# Designing a minibinder against a contractile injection system tube protein

The target is a bacterial contractile injection system tube protein N-terminal domain-containing protein.

Target sequence: MAKKMTIETEDGASKFELMLNPSSFNHGYGIKYDDKKKKPLGTAASELKFAGYDNETLDFTTVIDGTGVVKTTQPIDVNQQISAFKKVAYNYVGDKHEPNVVHLSWGTLYFICRLTSFKVEYVLFKPDGTPLRAKLSLTFSGYMTNKEEALKSKRSSPDLTHIIEFKAGDTLPLLCHKVYQDGSYYMAVAKANNLACFRQIKPGTRLIFPPLI

Starting binder sequence: GRERYSLEYFKSLNAEEVIEALDEMFDEYANENGKVDLDDRQKEAIRYVIEKFPDDISDEGLEFLRSLTQ

Modelled complex:
Amino acid sequence: MAKKMTIETEDGASKFELMLNPSSFNHGYGIKYDDKKKKPLGTAASELKFAGYDNETLDFTTVIDGTGVVKTTQPIDVNQQISAFKKVAYNYVGDKHEPNVVHLSWGTLYFICRLTSFKVEYVLFKPDGTPLRAKLSLTFSGYMTNKEEALKSKRSSPDLTHIIEFKAGDTLPLLCHKVYQDGSYYMAVAKANNLACFRQIKPGTRLIFPPLI
Amino acid sequence: GRERYSLEYFKSLNAEEVIEALDEMFDEYANENGKVDLDDRQKEAIRYVIEKFPDDISDEGLEFLRSLTQ
Repeated sequence: MAKKMTIETEDGASKFELMLNPSSFNHGYGIKYDDKKKKPLGTAASELKFAGYDNETLDFTTVIDGTGVVKTTQPIDVNQQISAFKKVAYNYVGDKHEPNVVHLSWGTLYFICRLTSFKVEYVLFKPDGTPLRAKLSLTFSGYMTNKEEALKSKRSSPDLTHIIEFKAGDTLPLLCHKVYQDGSYYMAVAKANNLACFRQIKPGTRLIFPPLI
Repeated sequence: GRERYSLEYFKSLNAEEVIEALDEMFDEYANENGKVDLDDRQKEAIRYVIEKFPDDISDEGLEFLRSLTQ
């Protein structure tokens, strides 16, 4: 009676439903800090600068049962099920020049992602060598469209730090206007980045824009 | 260990729990030859499952379970 985890292509053209829900899954989060070896003068040796978030990850193991012990509406062939899974999440899609983006759904879990690792362990066989069971080990990495990423960047949370590379033609007040909607914060940003002179920032410098209080 | 999948253990389970227990047992006791290696106690437990839960397992699955009891 339990709802099954499903893996569906973003366009809805293909869907793969698990026969058994995983008994557990690992949901990974990561934060990047920039630990530059050529630190600016005056920077403390232990000071780390926020560089962004890693994509979230999700990994789990599931089983494809071909023995018939897991009752299904139709007979299960292990190789056909693996092929169906690969069509949804693994196979190169010619028009897109990449594998599909997929949506994982299970109860309250909803995760837009791409498959990054796919291992199959074939176990239990008929006398003719036909596999009766396979263990799938799957790892997915979270995915945002360029539009969604851009929208999150514009909706800066006061709890979030922004890291921006200073480019030719930039000025610190202009960047502060883009991040805070107020260029007057340039002195606070200069202090947060240990800048002695904000008018001499070299292109390529990565600047931390701390959250407003 | 192997004592976990005894007749008395399976008698404590409902149909859904039996299916999960069978999956765990297959995962744990699959051998290098691609077969499930069960002792006589575990075979007795499987015979119980076949008798008690025939409607919760497909005909193909029941045939597979019977093959484990030989």

Every structure and binding change described here is a computational prediction, unconfirmed by measurement.

## 1. Lys35Met/Glu60Ile

What is the expected affinity change when the starting binder receives Lys35Met/Glu60Ile?

Prediction: A decrease. The binder's loop residue Lys35 grazes target Leu124 and Phe125, while its Glu60, in helix 4, grazes target Gly66 and Thr67. With both charges replaced by hydrophobic groups, the binder cannot be placed reliably. Such faint contacts do not explain the loss.

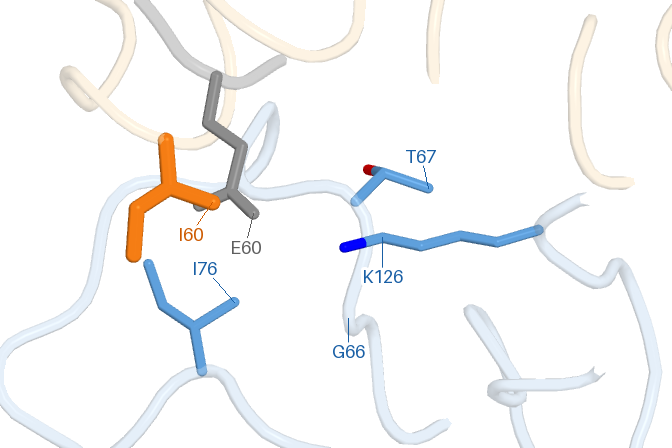
Glu60Ile near target Gly66, Thr67, Ile76 and Lys126, with the old side chain gray, the new one orange and target residues blue. Throughout, dashed lines are the polar contacts of just the one model drawn; the description keeps to bonds found in a majority of the models.

## 2. Asp23Gln/Ala30Ile

Would you expect Asp23Gln/Ala30Ile to be a gain or a loss for binding?

Prediction: Seemingly a large gain. In binder helix 2, Asp23 rests against target Leu20 and forms a salt bridge with Arg133. Gln23 keeps that packing and hydrogen-bonds to the arginine through both side chain and backbone. In the following loop, Ala30 only brushes target Leu124, whereas the larger Ile30 reaches target Val123.

Elsewhere, binder Phe64 replaces Phe26 against target Leu124, and binder Asp27 loses its salt bridge to target Lys135. The new hydrogen bonds and hydrophobic contacts plausibly outweigh this. Both mutations carry forward in the best design so far.

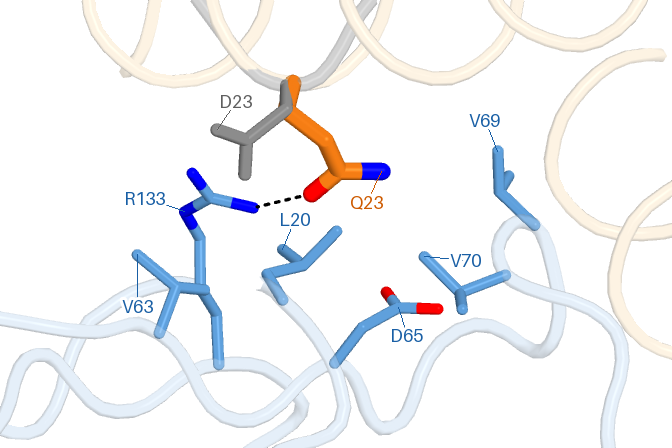
Asp23Gln with target Leu20, Val63, Asp65, Val69, Val70 and Arg133.

## 3. Asp27Trp/Glu60Phe

Is Asp27Trp/Glu60Phe predicted to strengthen or weaken binding?

Prediction: It weakens binding greatly. Binder Asp27, in helix 2, pairs with target Arg133, while binder Glu60 skims target Thr67 and Pro75. The variant has no dependable bound arrangement. Losing the salt bridge or adding two bulky rings could be responsible.

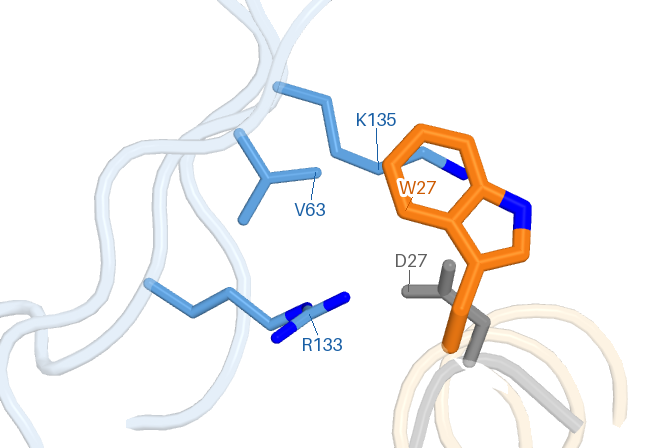
Asp27Trp laid onto the earlier design's pose, with target Val63, Arg133 and Lys135.

## 4. Ile30Val/Phe64Trp

What affinity change is expected for Ile30Val/Phe64Trp?

Prediction: A large decrease. The binder's shorter Val30 meets target Leu124 instead of Val123. In helix 4, Trp64 keeps the phenylalanine's contacts with target Thr67, Leu124 and Leu132 and adds Val69. Binder Phe26 regains target Leu124, but the backbone hydrogen bond between binder Gly61 and target Thr67 disappears. The larger ring may push the helix out of place despite touching more.

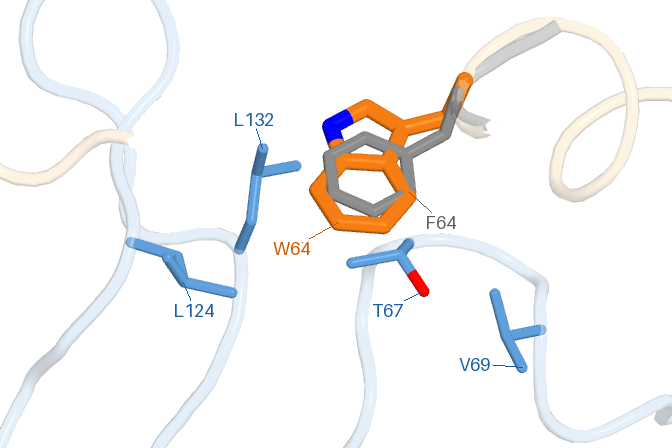
Phe64Trp with target Thr67, Val69, Leu124 and Leu132.

## 5. Gln23Val/Ile30Phe

In your view, is Gln23Val/Ile30Phe a predicted gain or loss?

Prediction: Seemingly a large loss, with no convincing complex. Valine lacks the amide that binder Gln23 offers target Arg133, and it suits helices less well. Phenylalanine may be too bulky where binder Ile30 meets target Val123. Their effects cannot be separated here.

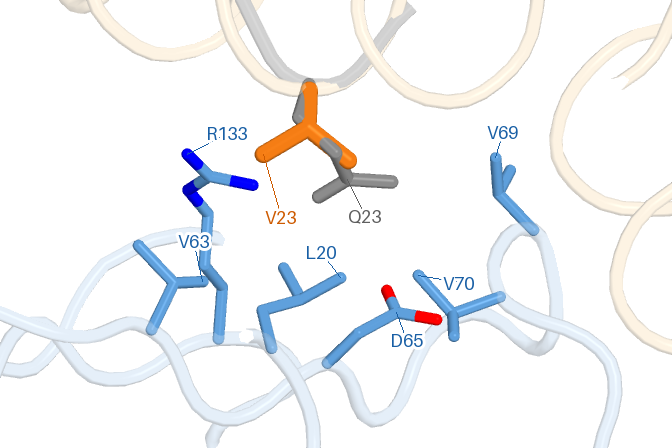
Gln23Val with target Leu20, Val63, Asp65, Val69, Val70 and Arg133.

## 6. Ile19Leu/Lys35Arg

Is Ile19Leu/Lys35Arg predicted to tighten or loosen binding?

Prediction: It loosens binding. In binder helix 2, Ile19 lies against target Val69 and Val70; leucine keeps only Val69. Binder Arg35 extends the lysine's glancing contact with target Leu124 along to Pro127, without packing firmly. Leucine's different branching may fit the valine pair less well.

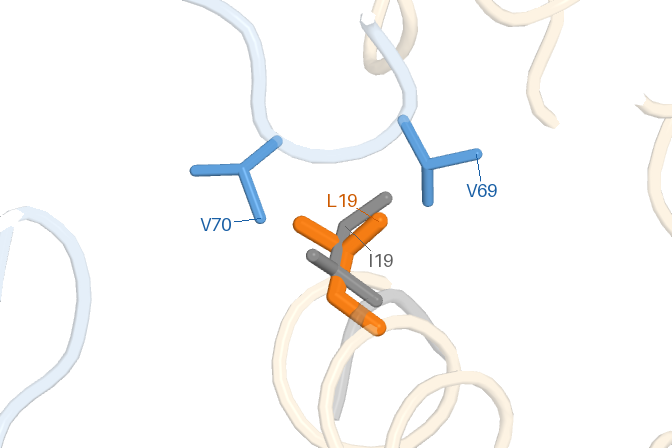
Ile19Leu with target Val69 and Val70.

## 7. Phe26Glu/Phe64Tyr

How is affinity expected to change with Phe26Glu/Phe64Tyr?

Prediction: A large decrease, and the binder's placement becomes uncertain. Binder Phe26, in helix 2, covers target Val69, and binder Phe64 covers target Thr67, Leu124 and Leu132. Burying a carboxylate and a hydroxyl against this mostly nonpolar surface probably costs favorable interactions with water.

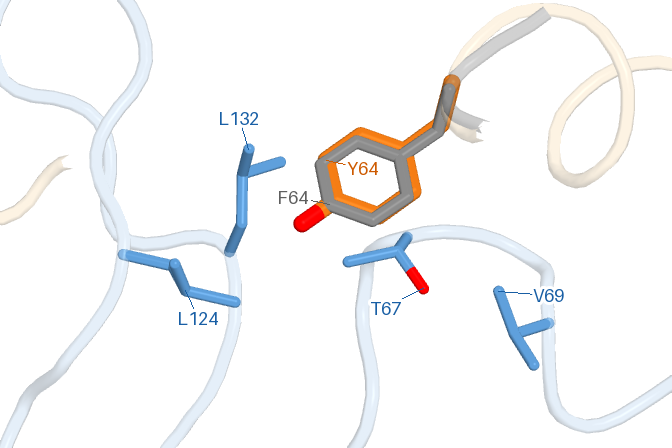
Phe64Tyr with target Thr67, Val69, Leu124 and Leu132.

## 8. Glu20Tyr/Glu60Gln

Would you predict a gain or a loss from Glu20Tyr/Glu60Gln?

Prediction: Seemingly a gain. In binder helix 2, Glu20 has no lasting target contact, but Tyr20 leans on target Leu20 and hydrogen-bonds to the backbone of Asn21. Binder Gln60 exchanges faint contacts with target Thr67 and Pro75 for packing against Ile76.

These additions seem to outweigh two lost contacts, binder Ile19 with target Val69 and binder Phe64 with target Leu132. This becomes the best design so far.

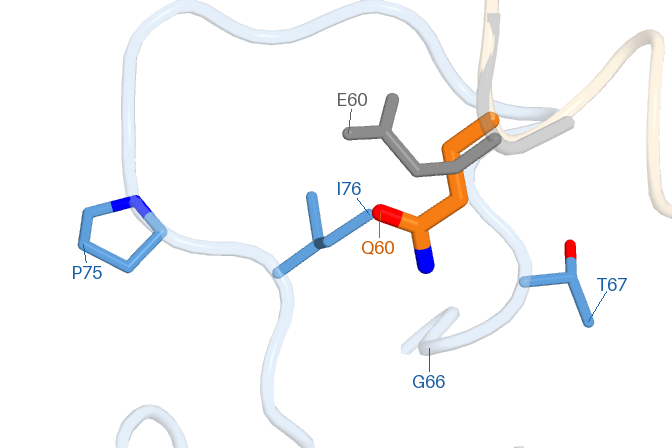
Glu60Gln with target Gly66, Thr67, Pro75 and Ile76.

## 9. Ile19Thr/Ile57Leu

Is Ile19Thr/Ile57Leu predicted to strengthen or weaken binding?

Prediction: It weakens binding sharply. Binder position 19 still meets target Val70, and loop position 57 still meets target Val69. Binder Asp27 even regains its salt bridge to target Lys135. The contacts do not explain the result, although threonine offers less hydrophobic surface than isoleucine.

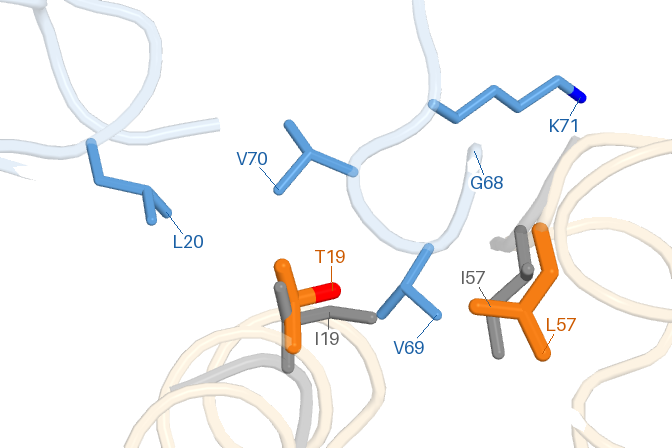
Ile19Thr/Ile57Leu with target Leu20, Gly68, Val69, Val70 and Lys71.

## 10. Ile30Thr/Lys35Leu

What is the expected affinity change for Ile30Thr/Lys35Leu?

Prediction: A decrease. Binder Thr30 gives up the packing against target Val123 and merely brushes Leu124. Binder Leu35, like the lysine, stays marginal, and binder Ile19 recovers target Val69. As with valine at position 30, the shorter side chain may fail to reach a useful hydrophobic contact.

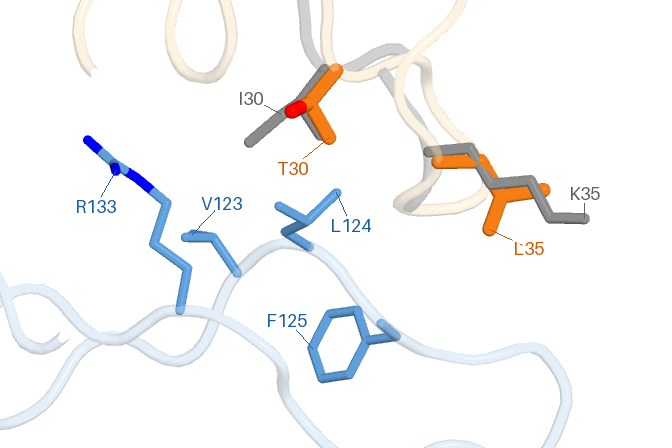
Ile30Thr/Lys35Leu with target Val123, Leu124, Phe125 and Arg133.

## 11. Gln23Glu/Phe64Ile

Do you expect Gln23Glu/Phe64Ile to be a gain or a loss?

Prediction: Seemingly a large loss, leaving no reliable binding position. Binder Glu23 might look suited to target Arg133, but target Asp65 is also nearby and could repel it. Meanwhile, binder Ile64 removes the ring that covers target Thr67 and Leu124. Either mutation could dominate.

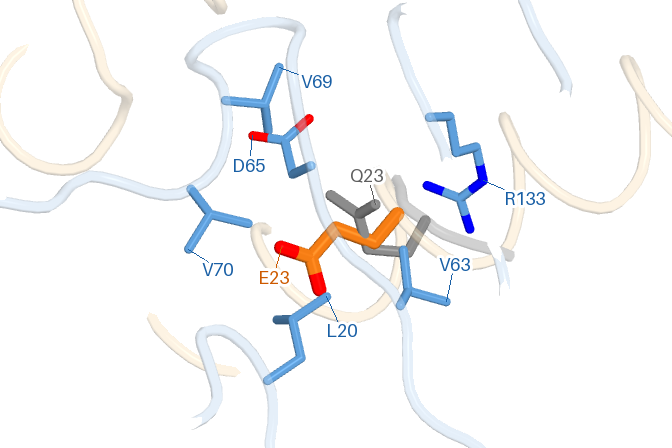
Gln23Glu laid onto the earlier design's pose, with target Leu20, Val63, Asp65, Val69, Val70 and Arg133.

## 12. Glu16Gln/Phe26His

Is binding predicted to be stronger or weaker with Glu16Gln/Phe26His?

Prediction: Much weaker, with no trustworthy docked structure. Binder Glu16, in helix 2, hardly reaches target Ala2, whereas binder Phe26 sits against target Val69. The smaller, more polar histidine may cover that valine poorly, though the lost charge could also matter.

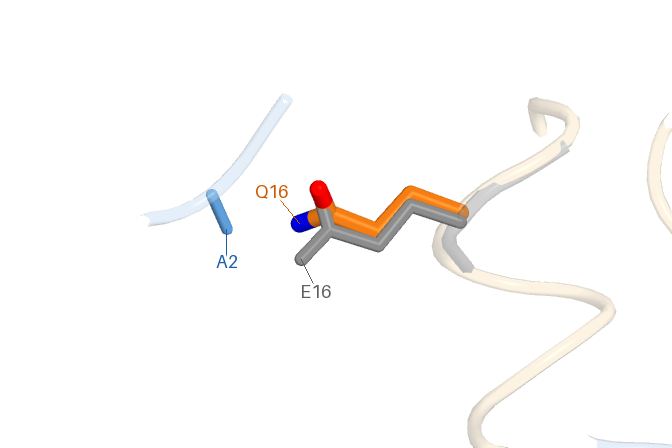
Glu16Gln laid onto the earlier design's pose, with target Ala2.

## 13. Tyr5Phe/Ile46Val

What change in affinity is expected from Tyr5Phe/Ile46Val?

Prediction: An increase. The binder loses a hydroxyl at loop position 5 and a methylene at position 46 in helix 3. Neither position holds a target contact before or after, so contacts cannot explain the gain; altered packing within the binder is one possibility. Both mutations join the best design so far.

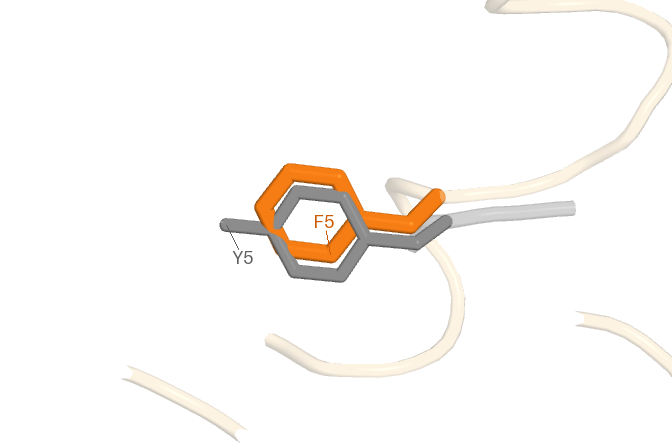
Tyr5Phe, with no target residue close enough to draw.

## 14. Tyr20Glu/Arg41Asp

Would you predict Tyr20Glu/Arg41Asp to be a gain or a loss?

Prediction: Seemingly a loss. Returning binder position 20 to glutamate removes the packing against target Leu20 and the hydrogen bond to Asn21. Binder position 41, in helix 3, engages the target with neither side chain. This supports a role for the tyrosine, although the charge reversal may contribute.

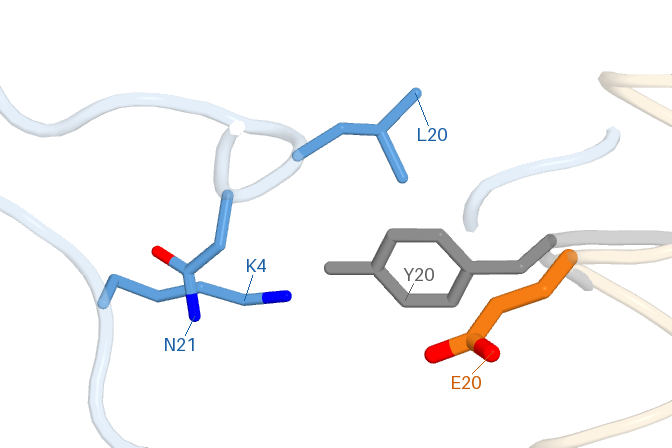
Tyr20Glu with target Lys4, Leu20 and Asn21.

## 15. Arg2Pro/Thr69Val

Is Arg2Pro/Thr69Val predicted to strengthen or weaken binding?

Prediction: Neither; binding stays about the same. These positions lie near the binder's ends, in its opening loop and helix 4, and have no persistent target contact in either form. The mutations are not kept.

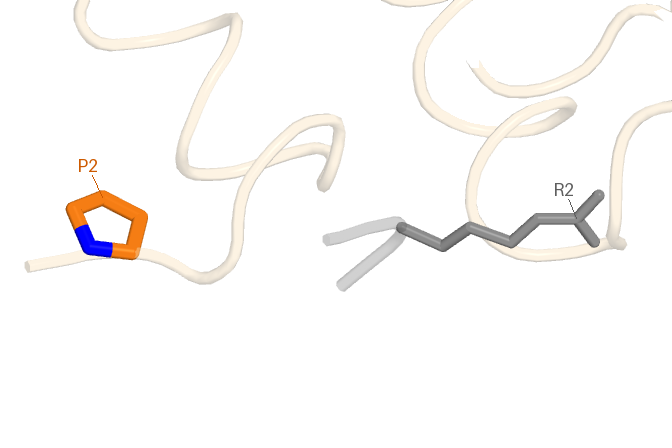
Arg2Pro, with the old binder laid onto the new pose and no target residue close enough to draw.

## 16. Pro54Ala/Phe64Tyr

What is the expected effect of Pro54Ala/Phe64Tyr on affinity?

Prediction: A decrease. Binder loop position 54 has no regular target partner either way. Binder Tyr64 keeps target Thr67 but loses Leu124. The bond between the backbones of binder Ser58 and target Gly68 also goes, although binder Ile19 regains target Val69. As in variant 7, the hydroxyl may suit this nonpolar patch poorly.

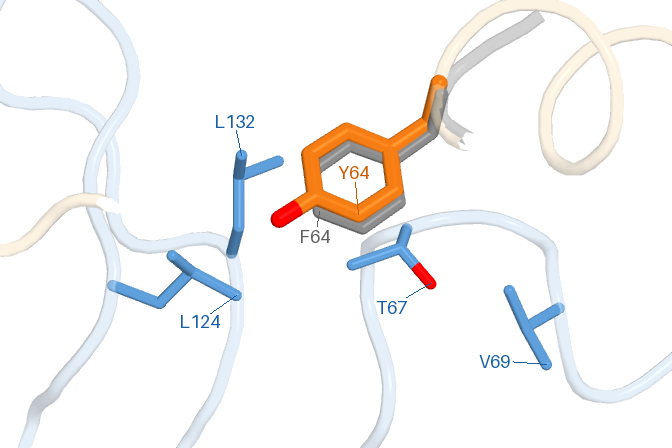
Phe64Tyr with target Thr67, Val69, Leu124 and Leu132.

## 17. Glu16Arg/Lys35Tyr

In your view, is Glu16Arg/Lys35Tyr a predicted gain or loss?

Prediction: Seemingly a large loss. Binder Arg16 drops the glutamate's faint contact with target Ala2. Binder Tyr35 skims target Leu124, Phe125 and Pro127, as lysine does, and also Lys126. These small differences do not account for the size of the loss.

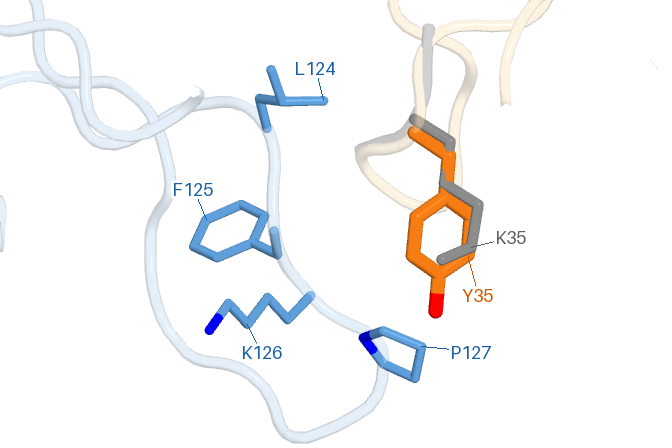
Lys35Tyr with target Leu124, Phe125, Lys126 and Pro127.

## 18. Ile19Glu/Asp55Gln

Is Ile19Glu/Asp55Gln predicted to strengthen or weaken binding?

Prediction: It weakens binding greatly. Binder Glu19 stays against target Val70 and adds a hydrogen bond to the backbone of Lys71, while binder Glu16 gains one to the backbone of target Ala2. The binder's loop position 55 keeps its own backbone bond to target Lys71. Placing a charge against a valine may cost more than the new bonds repay, though losing the aspartate could matter too.

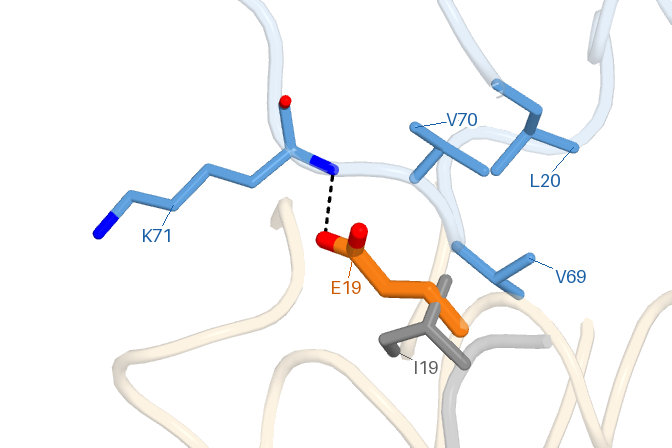
Ile19Glu with target Leu20, Val69, Val70 and Lys71.

## What the target wants from a binder

The best design overall is variant 13, which carries Tyr5Phe/Glu20Tyr/Asp23Gln/Ala30Ile/Ile46Val/Glu60Gln and is predicted to bind far better than the starting binder.

Final sequence: GRERFSLEYFKSLNAEEVIYALQEMFDEYINENGKVDLDDRQKEAVRYVIEKFPDDISDQGLEFLRSLTQ

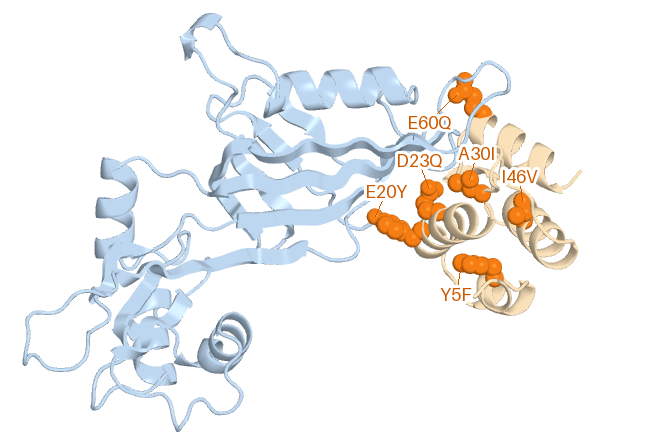
The final complex, with the target pale blue, the binder pale orange and side chains that differ from the start as orange spheres.

Because mutations come in pairs, individual preferences are inferences. The predictions favor closely fitted hydrophobic coverage: binder Leu22, Phe26, Ile57 and Leu65 around target Val69, and binder Ile19 against target Val70. They also favor binder Ile30 against target Val123, binder Val36 against target Leu124, and binder Phe64 across target Thr67 and Leu124.

For polar contacts, they favor a neutral amide at binder position 23 and a carboxylate at 27, both facing target Arg133. Tyrosine at binder position 20 serves target Leu20 and Asn21, and glutamine at binder position 60 lies against target Ile76. The favored design also preserves the backbone hydrogen bonds from binder Gly34, Asp55, Ser58 and Gly61 to target Phe125, Lys71, Gly68 and Thr67, respectively.

The predictions disfavor polar replacements at binder positions 19, 26 and 30, resizing Ile30 or Phe64, and even swapping isoleucine for leucine at 19 or 57. Variants that replace binder Glu16 or Lys35, or make position 60 hydrophobic, also fare worse, for less clear reasons. Extra contacts alone do not ensure better predicted binding, so the favored approach is to extend the interface while preserving its hydrophobic fit and backbone bonds.